# Mutations in a helical minibinder against Mediator subunit 21

A lone cysteine sits among the leucines, valines and alanines of the target's helical binding face, with charged residues along the margins. The target is Mediator of RNA polymerase II transcription subunit 21 from unclassified Variovorax, and the sequence used may be one domain of it.

Target sequence: MTASKSTPTTTPPPLEQALTQTQDVQQRLNSGAQELFVVSEVLKQEIPPEARTSDVAQALEKHEALEEKVQECADDLEDVTRALAQEVSKRRKLEKRLDEVELARPESESMND

Starting design, a 77-residue minibinder: SRERRREMRELAEEARRAAERLLEAAEEFSGDSSSEISQLATRLFSIYEELAEIAQELESFLAELARIIRRRKKKKK

Co-folded model of the target and the binder:
Amino acid sequence: MTASKSTPTTTPPPLEQALTQTQDVQQRLNSGAQELFVVSEVLKQEIPPEARTSDVAQALEKHEALEEKVQECADDLEDVTRALAQEVSKRRKLEKRLDEVELARPESESMND
Amino acid sequence: SRERRREMRELAEEARRAAERLLEAAEEFSGDSSSEISQLATRLFSIYEELAEIAQELESFLAELARIIRRRKKKKK
Repeated sequence: MTASKSTPTTTPPPLEQALTQTQDVQQRLNSGAQELFVVSEVLKQEIPPEARTSDVAQALEKHEALEEKVQECADDLEDVTRALAQEVSKRRKLEKRLDEVELARPESESMND
Repeated sequence: SRERRREMRELAEEARRAAERLLEAAEEFSGDSSSEISQLATRLFSIYEELAEIAQELESFLAELARIIRRRKKKKK
């Protein structure tokens, strides 16, 4: 039974801080993508096809292109966040193994006579 | 709208800060871990650049939309 299992960490490690910040950007980007989608739907409902002059059609096409760029960026960020979470997980497992080795060592130094 | 523009600019700035923080974190590691984290930082920086571009494009789009609305108002007169 080990008494000092986890550190009462008040400040996360730098890599975990980066993961948290990246996750926040991802959530806010997803929210932004949803807002662009809503705007696109509202514009299509308020501008009937017969009222779409060349300028209006180009504006709608630009908005849809922007919506796609935001979604692609959100997808890329999701991949980065997933990879970063894997690096954090690898780091935690390594630290846990090192802690287990450190806790086991006292027996090797004080071997029975 | 104006709220949407501010949100996108704030999002781009937050992405830039996250990329800078990841670069700092990468410098604190060495070996294979540093290489992996540096590649992730590079990808995140690329995402920041895309977000900054999107923020500018959104501003341009909103200005064009406002211009279209004014033209429709003029033509109705």

All structures and outcomes here come from computational prediction, and none from an assay. In the starting model, binder helix 1 runs along the target from P14 to V39, while helix 2 crosses the cysteine, C73, on its way from target E87 to D55. Each variant is made from the best design so far and compared with it. Mutations always refer to the binder.

## I69F

Binder I69, late in helix 2, has no stable contact with the target. For the I69F variant, the interface is predicted to bind far better, and the mutation is kept.

F69 also lacks a stable partner. Elsewhere, binder A25 and L40 pick up target L15 and V80, respectively, but these distant shifts do not readily explain so large a gain.

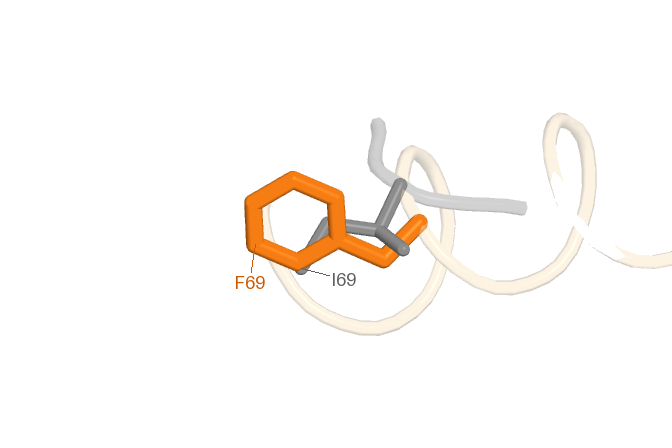
I69F, with the old binder laid onto the new pose, the old side chain gray and the new one orange; target residues, otherwise blue, are too distant to be drawn. Each close-up shows one of several predicted models, with close polar atoms joined by dashes; a bond that most other predictions lack is treated as absent in the text.

## L65F + I68F + R72Y

In the best design so far, binder L65, I68 and R72 make no persistent target contacts. For this variant, predicted affinity falls sharply, and the mutations are discarded.

None of the new rings settles against the target. The contacts leave the loss unexplained.

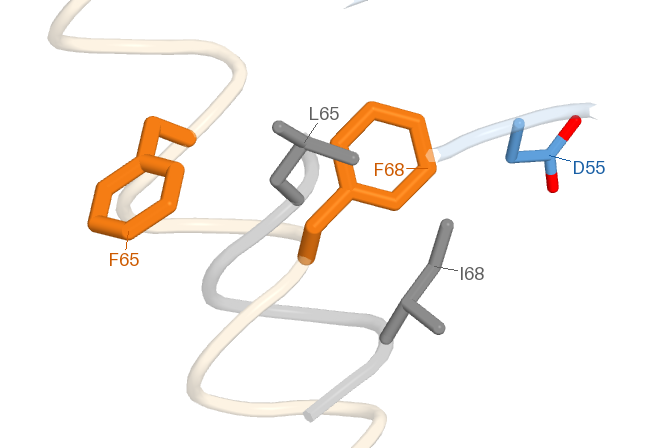
I68F and L65F near target D55, with the old binder laid onto the new pose.

## R21L + E36R + E50R

Binder R21 hydrogen-bonds to target Q17, E36 lies near the like-charged target E87, and E50 rests on C73. Applied to the best design so far, the set favors modelled binding and is carried forward.

L21 covers target P14, Q17 and A18. R36 forms a salt bridge with target E87, despite nearby K90, and R50 forms one with D76 while staying on C73. Better nonpolar coverage and better charge matching could both contribute.

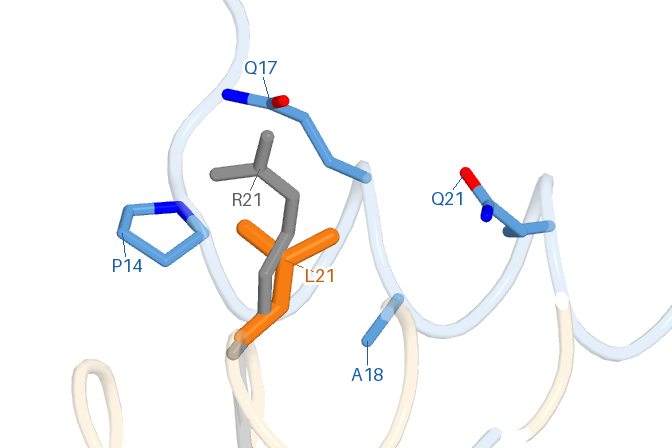
R21L beside target P14, Q17, A18 and Q21.

## L51V + E57R

Binder L51 sits against target L29 and C73, while E57 touches target L66 and pairs with K69. The variant's interface is predicted to bind far worse, and it is set aside.

V51 keeps the same neighbors, and R57 retains L66 but loses the salt bridge. The shorter valine may fill the center less well, and arginine may be repelled by K69; the two effects cannot be separated.

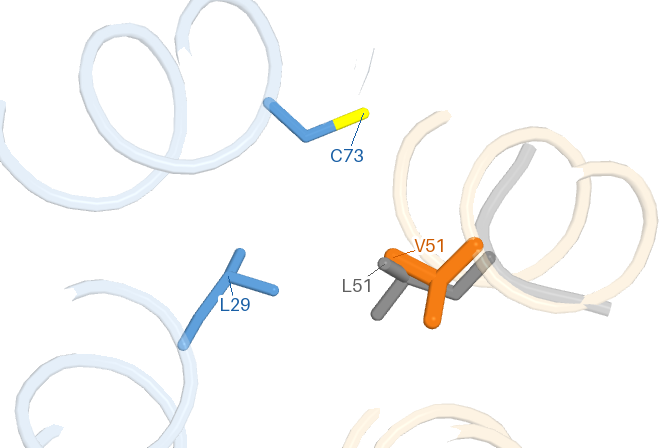
L51V beside target L29 and C73.

## L21E + L44Y

Binder L21 lies over target P14, Q17 and A18, and L44 meets target V80. Computed affinity drops steeply relative to the best design so far, so both leucines stay.

The variant cannot be placed reliably on the target, so its contacts are unknown. A charge on a largely nonpolar patch and a bulky ring between helices are both plausible causes.

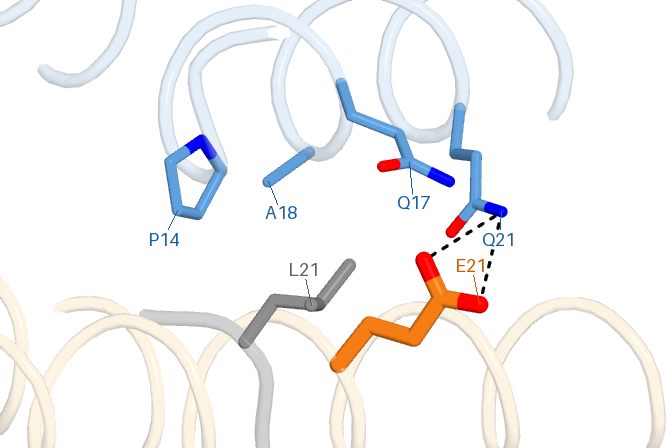
L21E with target P14, Q17, A18 and Q21.

## L11F + L58F

Binder L11 nestles among target V25, R28 and L29, whereas L58 only grazes target L66. Together, the mutations strongly disfavor predicted binding and are dropped.

F58 reaches target L36 and L66, but F11 loses V25, and binder E7 loses a salt bridge to target R28. The rings may be too bulky for the helices to sit closely together.

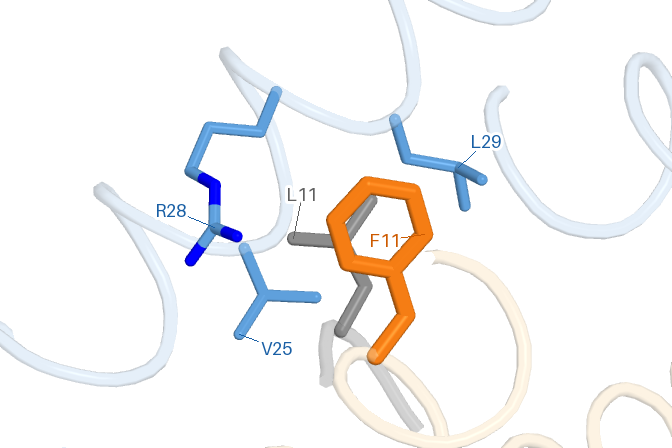
L11F beside target V25, R28 and L29.

## E14D + A15D

Binder E14 pairs with target R28 but lies near the acidic D24, and A15 lightly brushes target V25. This interface is expected to bind better, and both mutations are retained.

D14 keeps both charged neighbors and adds a backbone hydrogen bond to target Q21, while D15 only skims V25 and L77. Binder E7 and E10 lose their bridges to R28, and E28 gains target P14. Helix 1 may settle differently, though the contacts give no clear cause.

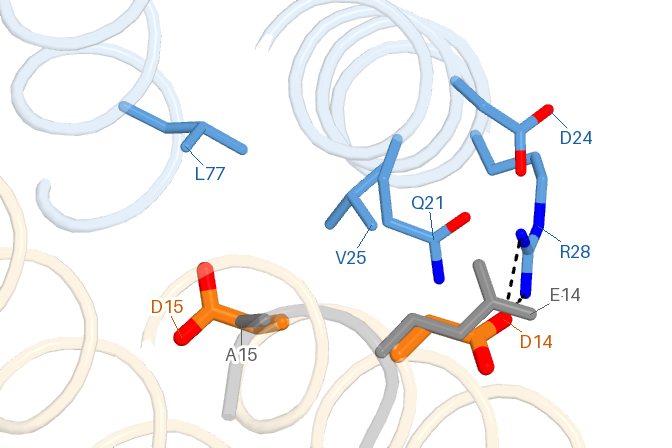
E14D and A15D with target Q21, D24, V25, R28 and L77.

## I37L + I68F

Binder I37 contacts target L15, and I68 now lies against target D55 and V56. Predicted affinity stays about level, and the variant is not adopted.

L37 adds target E87, while F68 keeps only V56, and binder R71 loses a salt bridge to D55. Small gains and losses may cancel.

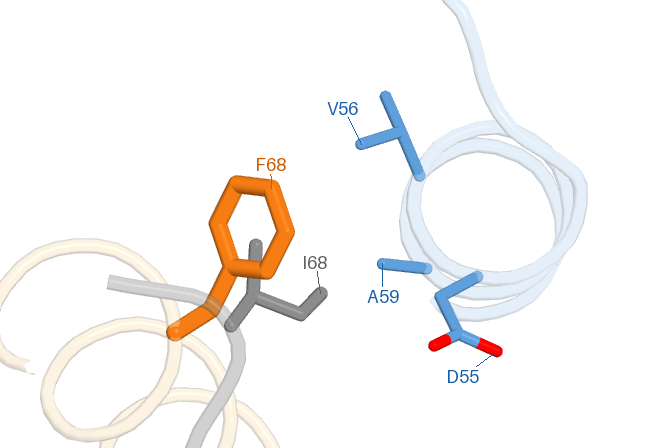
I68F beside target D55, V56 and A59.

## I37L + R43K

Binder I37 touches target L15, while R43 leans on target V80 and pairs with D76. Applied to the best design so far, the pair is roughly neutral for modelled binding and is not kept.

L37 again reaches E87, and K43 holds V80 without the salt bridge. That bridge seems dispensable, unless the leucine compensates for it.

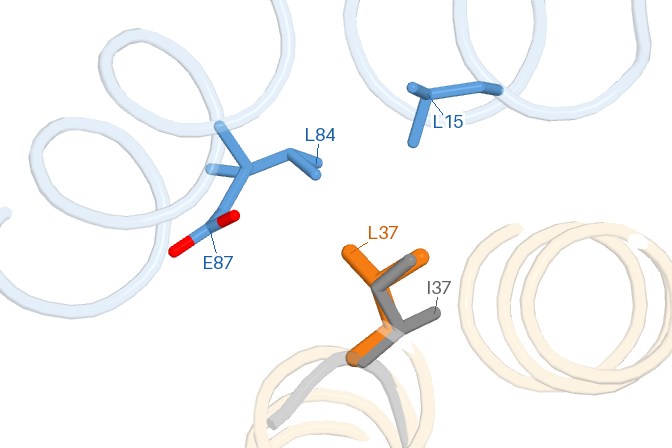
I37L beside target L15, L84 and E87.

## F29E + F61L

F29, in the binder's loop, rests on target L15 and R91, and F61 spans target A59, K62, H63 and L66. The resulting interface binds better in the prediction, and this becomes the best design so far.

E29 forms a salt bridge with R91. L61 gives up L66, which binder I54 and L58 now engage. The new charge pair may help, as may a smaller side chain that lets helix 2 approach.

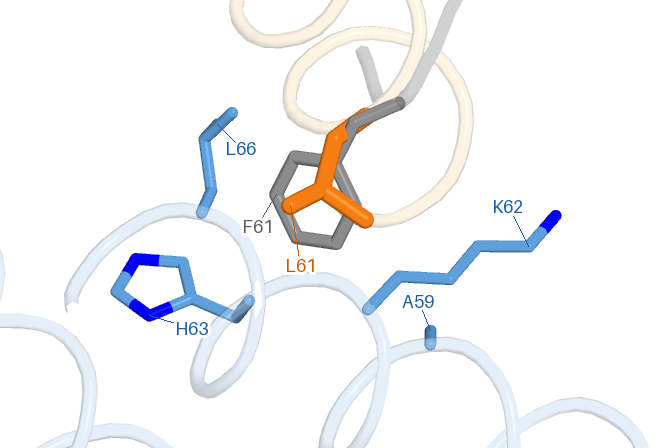
F61L beside target A59, K62, H63 and L66.

## R17Q + R36Y + R72Y

Binder R17 makes glancing contact with target Q21, R36 pairs with target E87 near K90, and R72 touches target I47. Computed affinity is essentially unchanged, so the arginines stay.

Q17 hydrogen-bonds to Q21, and Y72 to the backbone of target E46. Y36 remains on E87, shedding both the salt bridge and the like-charge approach to K90, which may be an even trade.

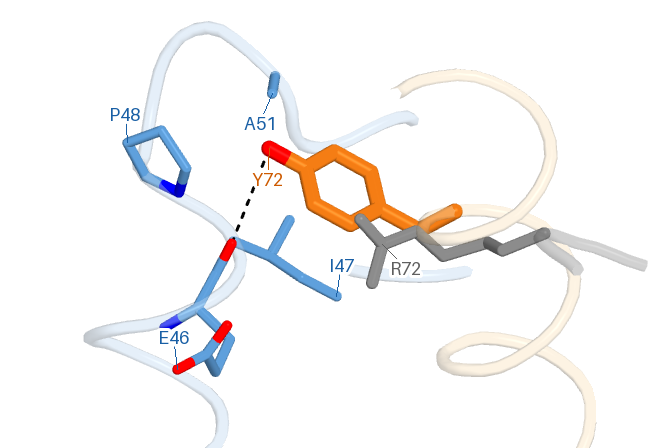
R72Y beside target E46, I47, P48 and A51.

## L21A + E29N

Binder L21 covers target P14, Q17 and A18, and E29 pairs with target R91. These mutations disfavor predicted binding and are discarded.

A21 reaches only A18, and N29 scarcely meets R91. Binder D14 also loses its hydrogen bond to target Q21. Reduced nonpolar coverage, the missing salt bridge or both probably account for the decline.

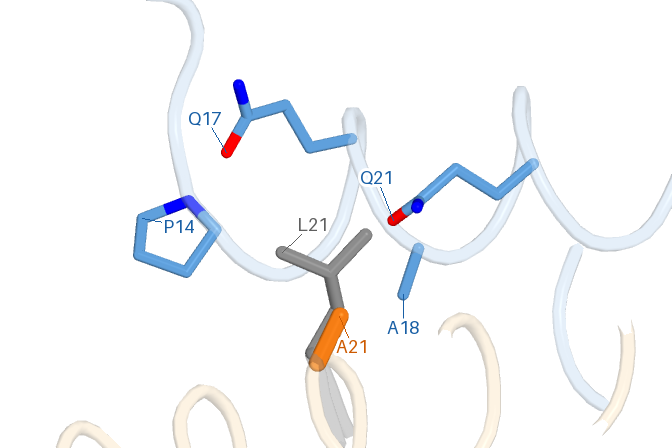
L21A with target P14, Q17, A18 and Q21.

## D14G + I37L

Binder D14 bonds through backbone to target Q21 and sits near both R28 and D24, while I37 touches target L15. The interface is predicted to bind about as well as before, and the variant is not taken forward.

G14 preserves the backbone bond, binder E10 takes over the salt bridge to R28, and L37 adds target E87. The aspartate side chain thus appears replaceable.

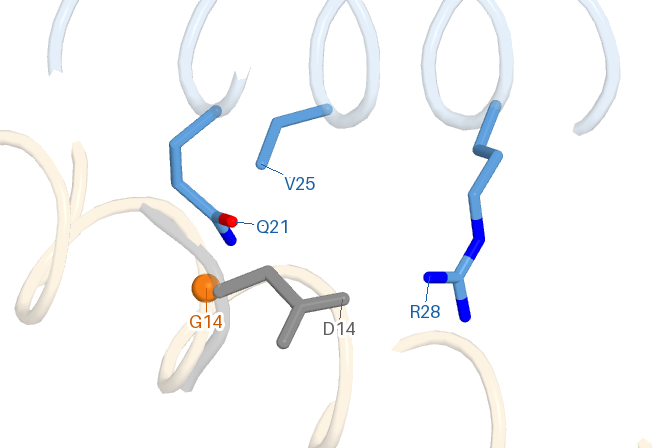
D14G beside target Q21, V25 and R28.

## L21W + I68M

Binder L21 contacts target P14, Q17 and A18, and I68 contacts target V56. Modelled affinity holds roughly steady, and neither mutation is kept.

W21 retains those neighbors, extends to target Q21 and hydrogen-bonds to Q17, while M68 adds D55. Position 21 seems to have room for a large ring, with no evident benefit in this pairing.

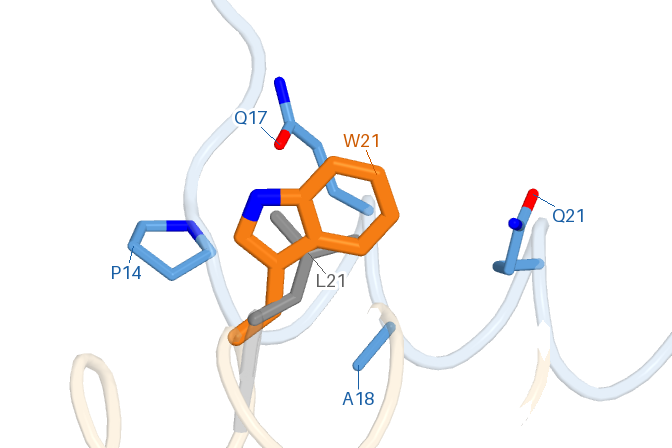
L21W beside target P14, Q17, A18 and Q21.

## L61Q + R72H

Binder L61 lies against target A59, K62 and H63, and R72 against target I47. Applied to the best design so far, the pair favors computed binding and is carried forward.

Q61 touches K62 and L66 and hydrogen-bonds to the H63 backbone. H72 rests on target E46 and I47 and bonds to the E46 backbone, while binder L65 gains target A59 and H63. These bonds may steady the end of helix 2, although Y72 also bonded to E46 in a variant with no net gain.

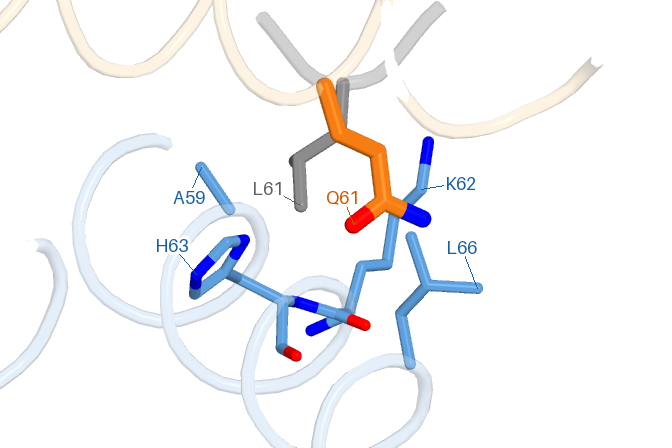
L61Q beside target A59, K62, H63 and L66.

## A18Q + I37R + L62F

Binder A18, I37 and L62 contact target Q21, L15 and L36, respectively. The variant's interface is expected to bind far worse, and it is dropped.

Q18 hydrogen-bonds to target Q21 and T22, R37 pairs with E87, and F62 leaves L36 for H63. Meanwhile, binder L40 loses target L84 and I54 loses target L66. The larger side chains may wedge the helices apart, at a cost the new polar bonds cannot repay.

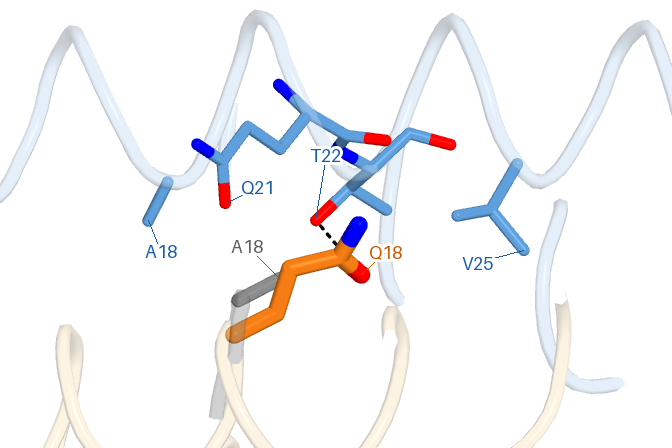
Binder A18Q beside target A18, Q21, T22 and V25.

## S46R + I68F

Binder S46 has no lasting target contact, while I68 now sits against target L43 and V56. Predicted affinity falls relative to the best design so far, which remains in place.

R46 finds no partner. F68 trades L43 for D55, and binder H72 loses its bond to target E46 and its contact with I47. The ring may disturb the fit that this end has acquired, though it is not tested alone.

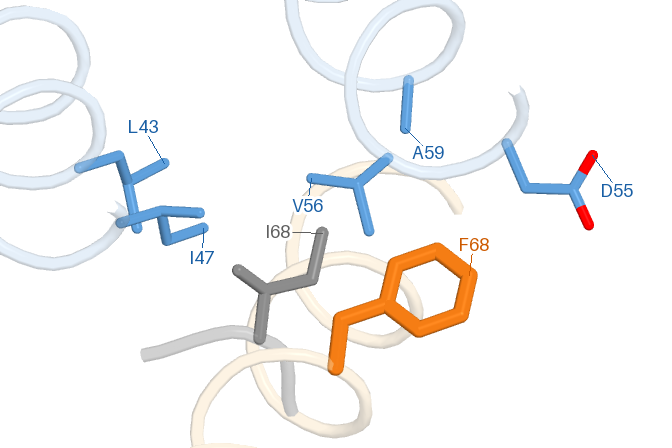
I68F with target L43, I47, D55, V56 and A59.

## E24Y + E57S

Binder E24 touches target P14, and E57 touches target L66, by now without a bridge to K69. The pair is about neutral for predicted binding and is not adopted.

Y24 and S57 keep the same partners, although binder E28 loses P14 and Q61 loses L66. Neither position appears to depend on its negative charge in this design.

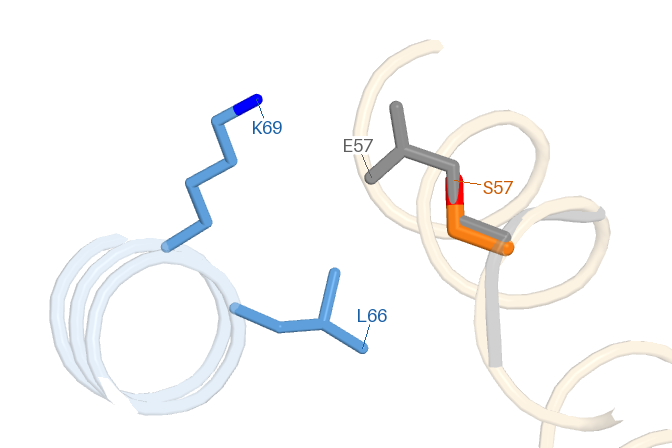
E57S beside target L66 and K69.

## The final design and what the target favors

The best design overall is the L61Q + R72H variant, which also carries E14D + A15D + R21L + F29E + E36R + E50R + I69F. It is predicted to bind far better than the start, and its interface is modelled with confidence.

Final sequence: SRERRREMRELAEDDRRAAELLLEAAEEESGDSSSRISQLATRLFSIYERLAEIAQELESQLAELARIFRRHKKKKK

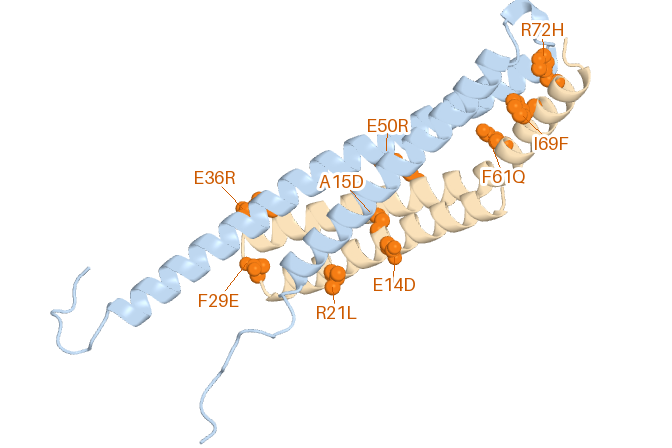
The final complex, with the target pale blue, the binder pale orange and side chains that differ from the start as orange spheres.

The predictions favor an aliphatic core. Binder L11 and L51 meet target L29, with L51 also on C73; L40, L44 and I47 cover the target from L77 to L84; and I54, L58 and L62 gather around target L36 and L66. Position 21 suits a sizeable hydrophobic residue, leucine or tryptophan, over target Q17 and A18. F69, the only mutation tested alone, brings a large predicted gain and finally rests on target L43 and E46.

At the margins, the predictions favor complementary charge, with binder E29 facing R91, R50 facing D76 and R36 facing E87, although the last pair seems replaceable. Late in helix 2, they favor Q61 and H72, polar residues that reach the target backbone, together with an aliphatic residue at 68.

The predictions argue against aromatic bulk at binder positions 11, 44, 58 and 62, a shorter side chain at 51, a small or acidic one at 21, and long polar ones at 18 and 37. Phenylalanine at 68 never appears in an improved variant. These cautions all rest on combined mutations, but together they suggest that added contacts help little when they disturb the close fit of the helices.